The starting design was a 65-residue minibinder that laid its first two helices against a mostly helical face of a [2Fe-2S]-binding domain-containing protein from Spirochaetota. All structures and binding changes here were predicted by computation, and none was checked by experiment.

Target sequence: MNISFQLNGKQVQADIMPHLRCTEVLRETFHCFSLRCRCDNSDCGSCMILVDKNPVYACLMAAFELQNHEVWTIEGISEQDGFHDIVAGFHRANAQLCIHCAPARALATQALLEQSLNPTWKQLTDTAMSVNCGCTSLPCIIRAITCAARERARRQNAK

Starting design: NSPLEVIRMITKDVMTAIRQGDDEEVEENLEDIKEIIKFGFPEKSEKEIEKIVKKIKKISKKIVN

The two are predicted to dock like this:
């Protein structure tokens, strides 16, 4: 079956077998090797992507569901100028992230900051809780997200 | 995961920076607290927030010393 969608800012097309998961197609056809199918219960976050600006776990999603959607992976987000705001915020908070949860944390934070640089407390806590990892405390993650928002605001105002 | 829990965590870092004599780190941690208060208590004015942050700094210095 043929599918067409936007991946990391580029229109792409693939002929896929109907049973494939998003992680399989994104890894093998489009070389998004950061995506790993390790957690069926979203414990590690290694398979997080953004679909139409919403965080989803690609290992729980069929590849045909990508049809006509806008998809971002950490590979695409990490090339954006705004990615540094997120890195700086997490560094300021001394948030220690493992290789498995760091992409998910970055993607979830980016999704939030695209909605608002003045998120409600509920938006902050929901974003922090959307990734379940044991690497760093939730208060530390909340601090990291607020620092990232401040860095984004400073960069946007420095023009 | 209340705003007060996050403020408590950062206040410990304020006290650590005071013990180390790192005045710049003290001010950076107080700025982080200010931002948490803005997000956690959006009804508070900038003036009220500055007063709270100054009180946190004063009490933290008193506890360390």
């Amino acid at each position: 079956m043929n599918i067409s969608f936007q991946l990391n800012g580029k229109q792409v097309q693939a002929d896929i077998m109907p049973h494939l998961r998003c992680t399989e197609v994104l890894r093998e056809t489009f070389h998004c090797f950061s995506l790993r199918c390790r957690c069926d219960n979203s414990d590690c976050g290694s398979c997080m992507i953004l679909v139409d600006k919403n965080p989803v776990y690609a290992c729980l999603m069929a590849a045909f569901e990508l049809q006509n959607h806008e998809v971002w992976t950490i590979e695409g987000i990490s090339e954006q100028d705004g990615f540094h705001d997120i890195v700086a915020g997490f560094h300021r908070a001394n948030a220690q992230l493992c290789i498995h949860c760091a992409p998910a944390r970055a993607l979830a934070t980016q999704a939030l900051l695209e909605q608002s640089l003045n998120p409600t407390w509920k938006q902050l806590t929901d974003t922090a809780m959307s990734v379940n990892c044991g690497c760093t405390s939730l208060p530390c993650i909340i601090r990291a997200i607020t620092c990232a928002a401040r860095e984004r605001a400073r960069r946007q105002n420095a023009k | 995961n209340s705003p007060l829990e996050v403020i408590r965590m950062i206040t410990k870092d304020v006290m650590t920076a005071i013990r180390q004599g790192d005045d710049e780190e003290v001010e950076e941690n107080l700025e982080d607290i200010k931002e948490i208060i803005k997000f956690g208590f959006p009804e508070k004015s900038e003036k009220e927030i500055e007063k709270i942050v100054k009180k946190i700094k004063k009490i933290s210095k008193k506890i360390v010393n």

The binder's Asn1, Pro3, Glu5, Val6 and Met9 covered a largely nonpolar target patch formed by Trp121, Leu138, Pro139, Cys140 and Ile142. From helix 2, Ile36 and Phe39 extended that cover toward the target's Leu124 and Thr146. Alongside, the binder's Asp13, Glu25, Glu28 and Asp32 formed salt bridges within a cluster of target arginines, Arg92, Arg143 and Arg150.

In round 1, once N1E/V6Q was made, the predicted interaction was severely undermined. Binder Asn1 had made a backbone hydrogen bond to target Trp121, and Val6 had nestled among the target's Trp121, Pro139 and Ile142. The variant could not be placed reliably. A polar glutamine probably suited that greasy site poorly, although the two mutations were not separated.

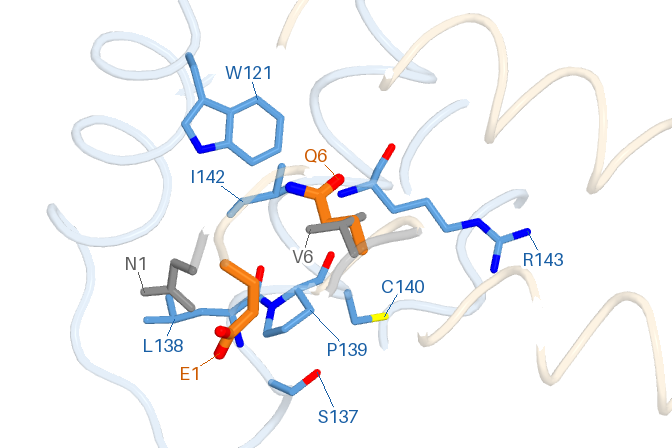
N1E/V6Q laid onto the earlier pose, with old side chains gray, new ones orange and target residues, including Trp121, Pro139 and Ile142, blue. These views use one predicted model apiece and draw its polar contacts as dashes; the text goes by what most predictions agree on, which may be fewer bonds.

With P3Y/E25D in the sequence in round 2, computed affinity was far lower than the parent's. Binder Asp25 kept the salt bridge to target Arg92, but Tyr3 met target Pro139 whereas proline had met Trp121, and the binder sat differently. The larger ring may not have fitted the original arrangement.

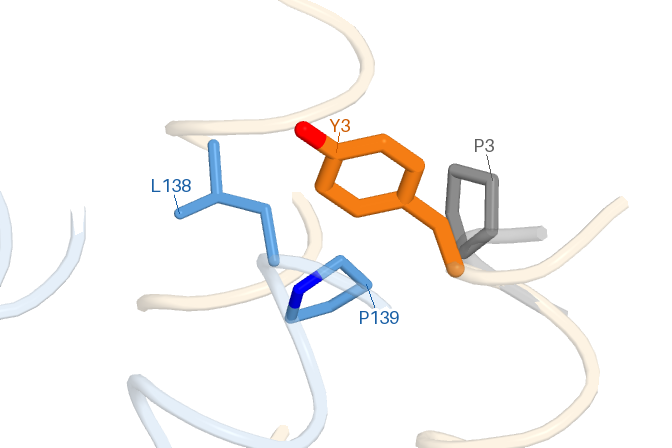
P3Y near target Leu138 and Pro139, with the old binder laid onto the new pose.

In round 3, the G40N variant's predicted affinity decreased sharply. Gly40, in binder helix 2, had only grazed target Trp121, yet asparagine there left no dependable pose. Having no side chain may have been what let the helix approach the indole ring.

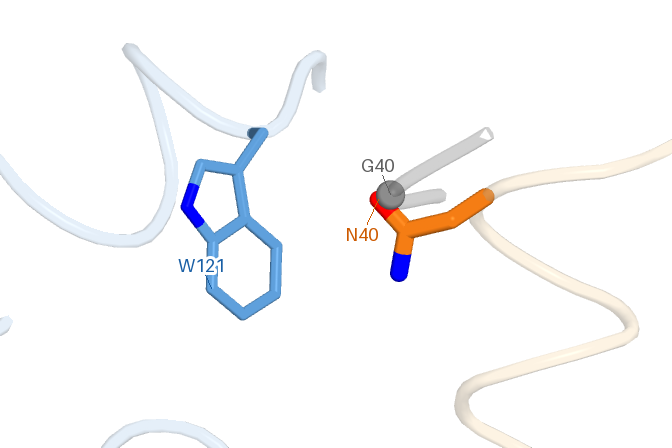
G40N beside target Trp121.

Round 4, N1W, was annotated as a predicted decline from the parent sequence. Binder Trp1 kept the backbone hydrogen bond to target Trp121 and the contact with Leu138, and also reached Pro139. Binder Glu5 lost its own contact with that proline, suggesting that the ring displaced existing packing.

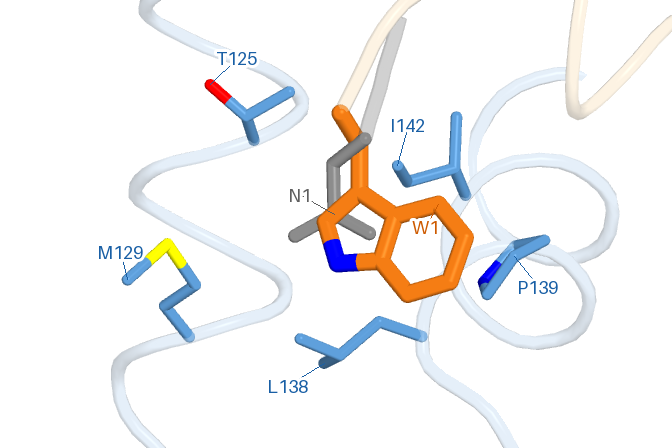
N1W with target Leu138, Pro139 and Ile142.

When S2F/N29D was made in round 5, modelled binding went down. Binder Phe2, like the serine before it, only brushed target Trp121, while Asp29 turned hydrogen bonds with target Arg92 and Arg143 into salt bridges. These seemingly favorable contacts did not explain the loss.

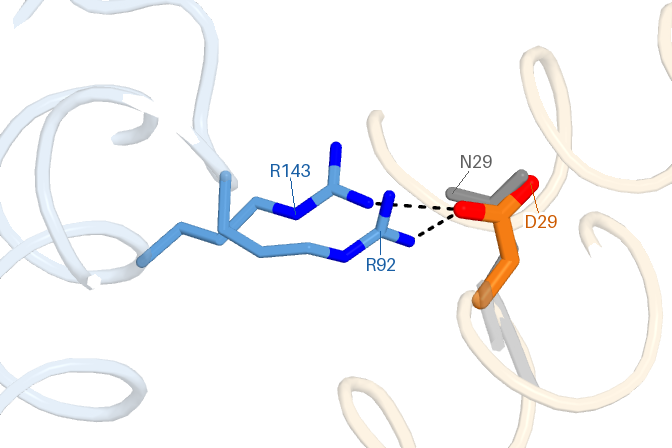
N29D with target Arg92 and Arg143.

The I36R/F39Y variant of round 6 was predicted to be a much weaker binder than the parent sequence. Binder Ile36 had rested against target Trp121 and Thr146, and Phe39 against the target's Asn118, Pro119, Leu124 and Thr146. No trustworthy pose emerged, plausibly because burying a charge or a hydroxyl there was costly.

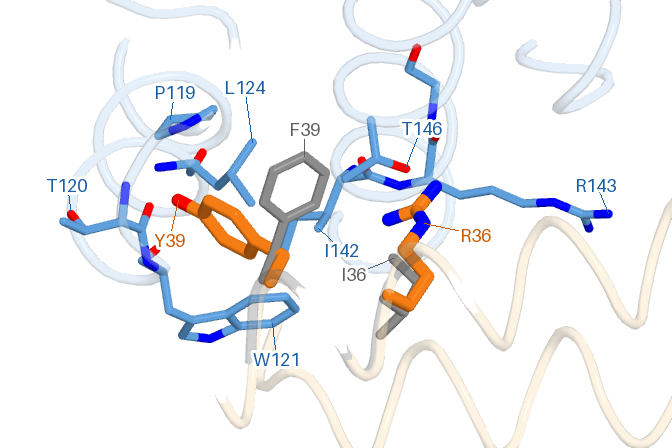
I36R/F39Y laid onto the earlier pose, near target Pro119, Trp121, Leu124 and Thr146.

Once N1L/G40I was made in round 7, the computed interaction was greatly weakened. Binder Leu1 lay against target Leu138, Pro139 and Ile142 but lacked the backbone hydrogen bond to Trp121. Binder Ile40 now pressed on that tryptophan, while Val6 and Ile36 lost touch with it, as though the added bulk had wedged them away.

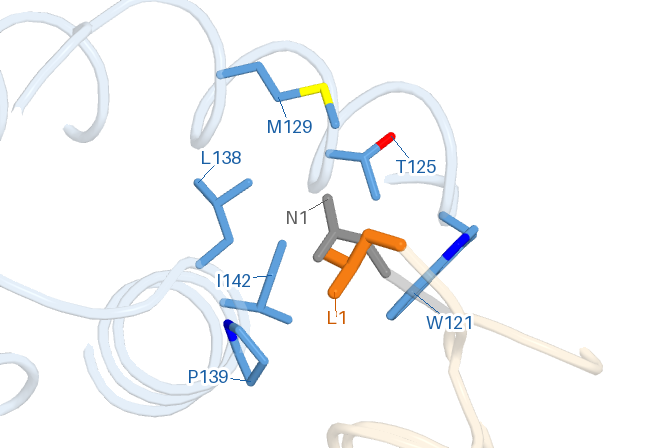
N1L among target Trp121, Leu138, Pro139 and Ile142.

With E28A/N29D in the sequence in round 8, predicted affinity was higher. Binder Ala28 gave up the glutamate's salt bridge to target Arg92, while Asp29 replaced hydrogen bonds to Arg92 and Arg143 with salt bridges. The negative charge had in effect moved to where it could serve both arginines. Since N29D had also appeared in the losing round 5 variant, the gain could be credited only to the pair. This variant became the parent sequence.

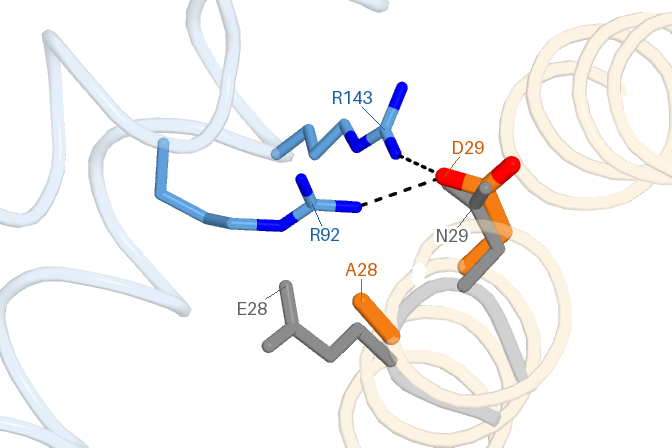
E28A/N29D with target Arg92 and Arg143.

In round 9, the S2F variant's computed affinity decreased steeply from the new parent's. Binder Ser2 had scarcely reached target Trp121, whereas Phe2 contacted Trp121, Thr125, Leu138, Pro139 and Ile142. The added packing did not account for the outcome, but the result suggested that S2F had also been the liability in round 5.

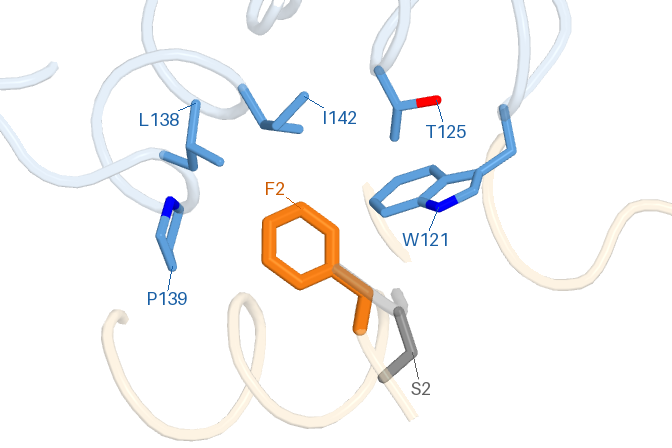
S2F among target Trp121, Thr125, Leu138, Pro139 and Ile142.

Round 10, I36M, registered a large predicted decline from the parent sequence. The pose changed, and binder residue 36 left target Trp121 and Thr146 for Pro139 and Ile142. Methionine is also hydrophobic, so the site seemed to depend on isoleucine's compact, branched shape.

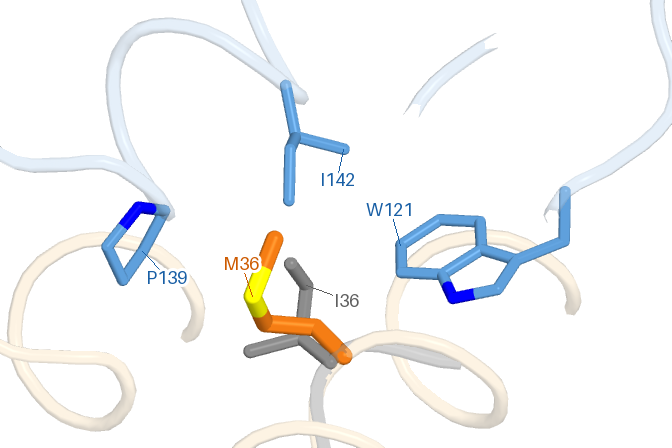
I36M near target Trp121, Pro139 and Ile142, with the old binder laid onto the new pose.

When P3Y/E31R was made in round 11, predicted binding went down. As in round 2, the binder shifted and Tyr3 traded target Trp121 for Pro139. Binder Glu31 had made a backbone hydrogen bond to target Arg150, whereas Arg31 brought a like charge close to it, probably adding repulsion.

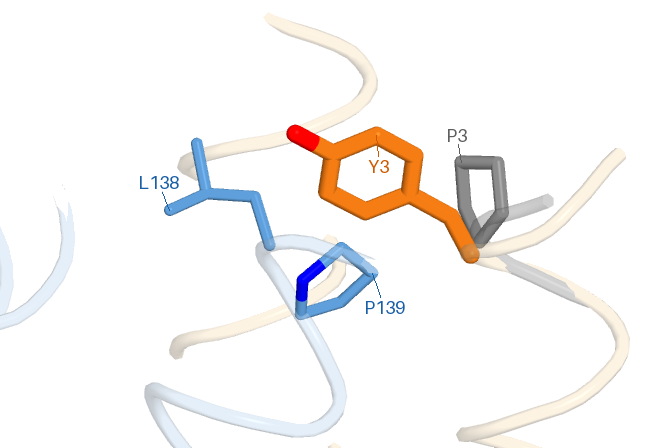
P3Y beside target Leu138 and Pro139, with the old binder overlaid on the new pose.

The D32H/F39Y variant of round 12 was modelled as a far weaker binder than the parent sequence. Binder Asp32 had bridged target Arg92, Arg143 and Arg150, a role that a mostly neutral histidine would struggle to fill. Binder Phe39 had lain among target residues including Pro119, Trp121 and Leu124. No reliable pose was found, and either mutation could have been responsible.

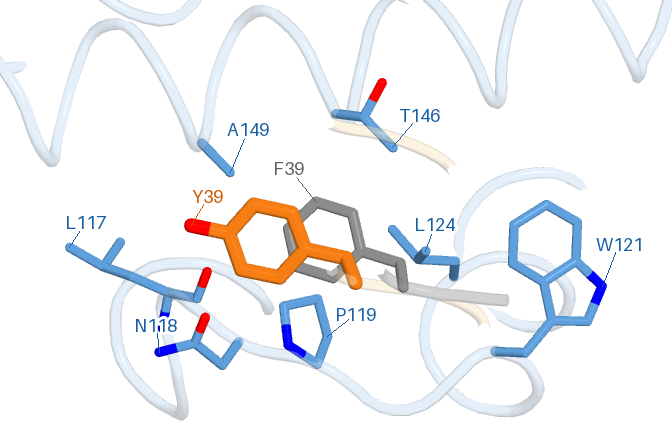
F39Y laid onto the earlier pose, near target Asn118, Pro119, Trp121 and Leu124.

Once G40L was made in round 13, the predicted interaction was badly undermined. The binder's light touch from Gly40 to target Trp121 gave way to an uncertain placement. Nonpolar leucine thus fared like polar asparagine, pointing to size as the likely problem.

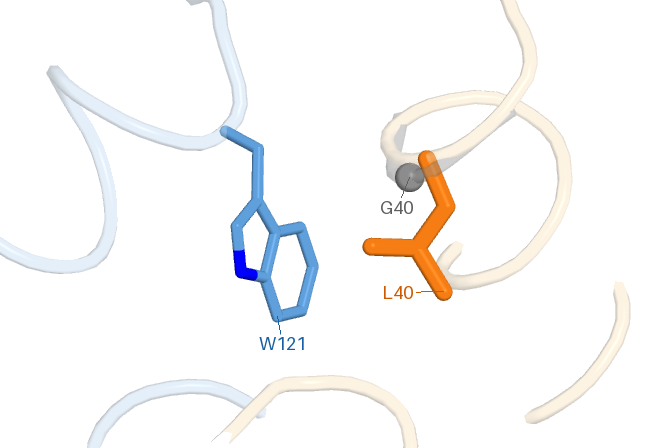
G40L laid onto the earlier pose beside target Trp121.

With D13V/G40F in the sequence in round 14, expected affinity was far lower. Valine removed the charge that had paired binder Asp13 with target Arg143, and phenylalanine put bulk where glycine had skimmed target Trp121. The complex had no convincing pose, and the cost of D13V could not be separated.

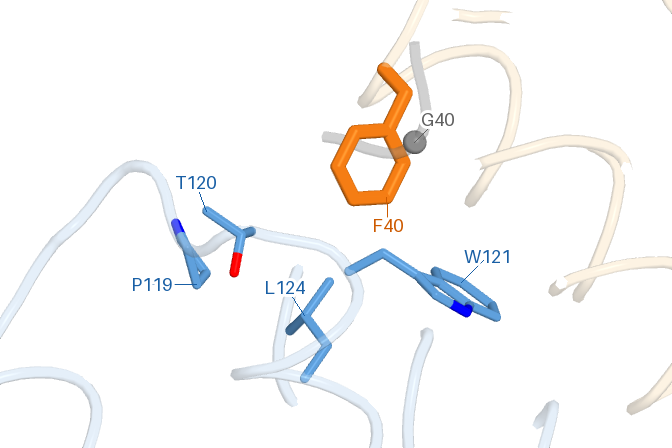
G40F with target Pro119, Thr120, Trp121 and Leu124.

In round 15, the E5I/I10P variant's predicted affinity decreased greatly. Binder Glu5 had leaned on target Pro139, and Ile10 on target Arg143, but the variant's position was unresolved. Proline lacks the backbone amide hydrogen that a helix uses, so it may have disrupted helix 1.

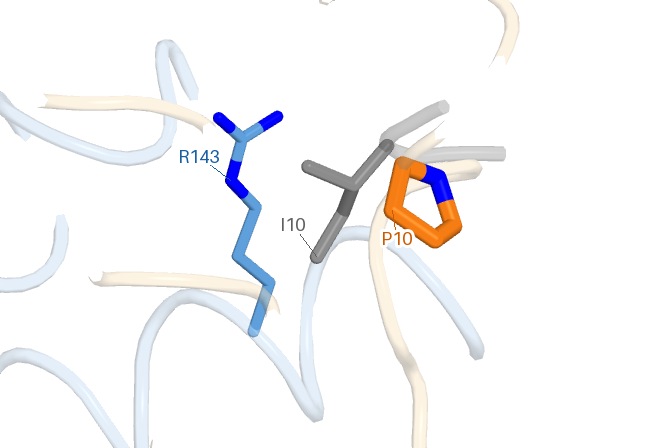
I10P laid onto the earlier pose beside target Arg143.

Round 16, E35W, was annotated as a large predicted improvement over the parent sequence. Binder Trp35 lay against target Arg150, as the glutamate had, but its indole offered a broader surface and possibly a cation–π interaction. Elsewhere on the binder, Glu31 gained a salt bridge to target Arg154, Asp32 settled against target Arg92, and Lys38 hydrogen-bonded to target Asn118, suggesting a better-seated helix 2. The mutation was kept.

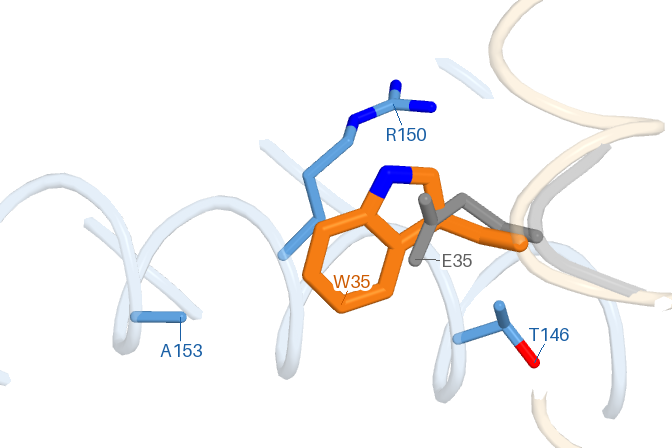
E35W with target Thr146, Arg150 and Ala153.

The best design overall carried E28A/N29D/E35W. Its interface was modelled with confidence, and it was predicted to bind far better than the start.

Final design: NSPLEVIRMITKDVMTAIRQGDDEEVEADLEDIKWIIKFGFPEKSEKEIEKIVKKIKKISKKIVN

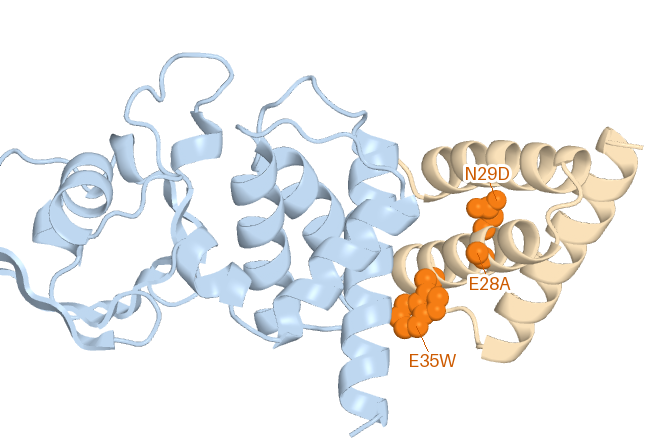
The final complex, with the target pale blue, the binder pale orange and the E28A/N29D/E35W side chains as orange spheres.

Against this target, the predictions favored a binder that met the arginine cluster with acids at positions 13, 25, 29, 31 and 32, with alanine at 28 accompanying Asp29, and with a tryptophan at 35 against target Arg150. Over the nonpolar patch around target Trp121 and Pro139, they favored keeping the binder's close-fitting Pro3, Val6, Met9, Ile36 and Phe39, along with Asn1 and its backbone hydrogen bond, although of these only positions 1 and 36 were varied alone. They disfavored every side chain tried in place of Gly40, large rings at positions 1 and 2, and methionine at 36. Paired mutations argued, less directly, against tyrosine at 3, polar groups in the nonpolar patch, positive charge near the arginines, and proline in the middle of helix 1.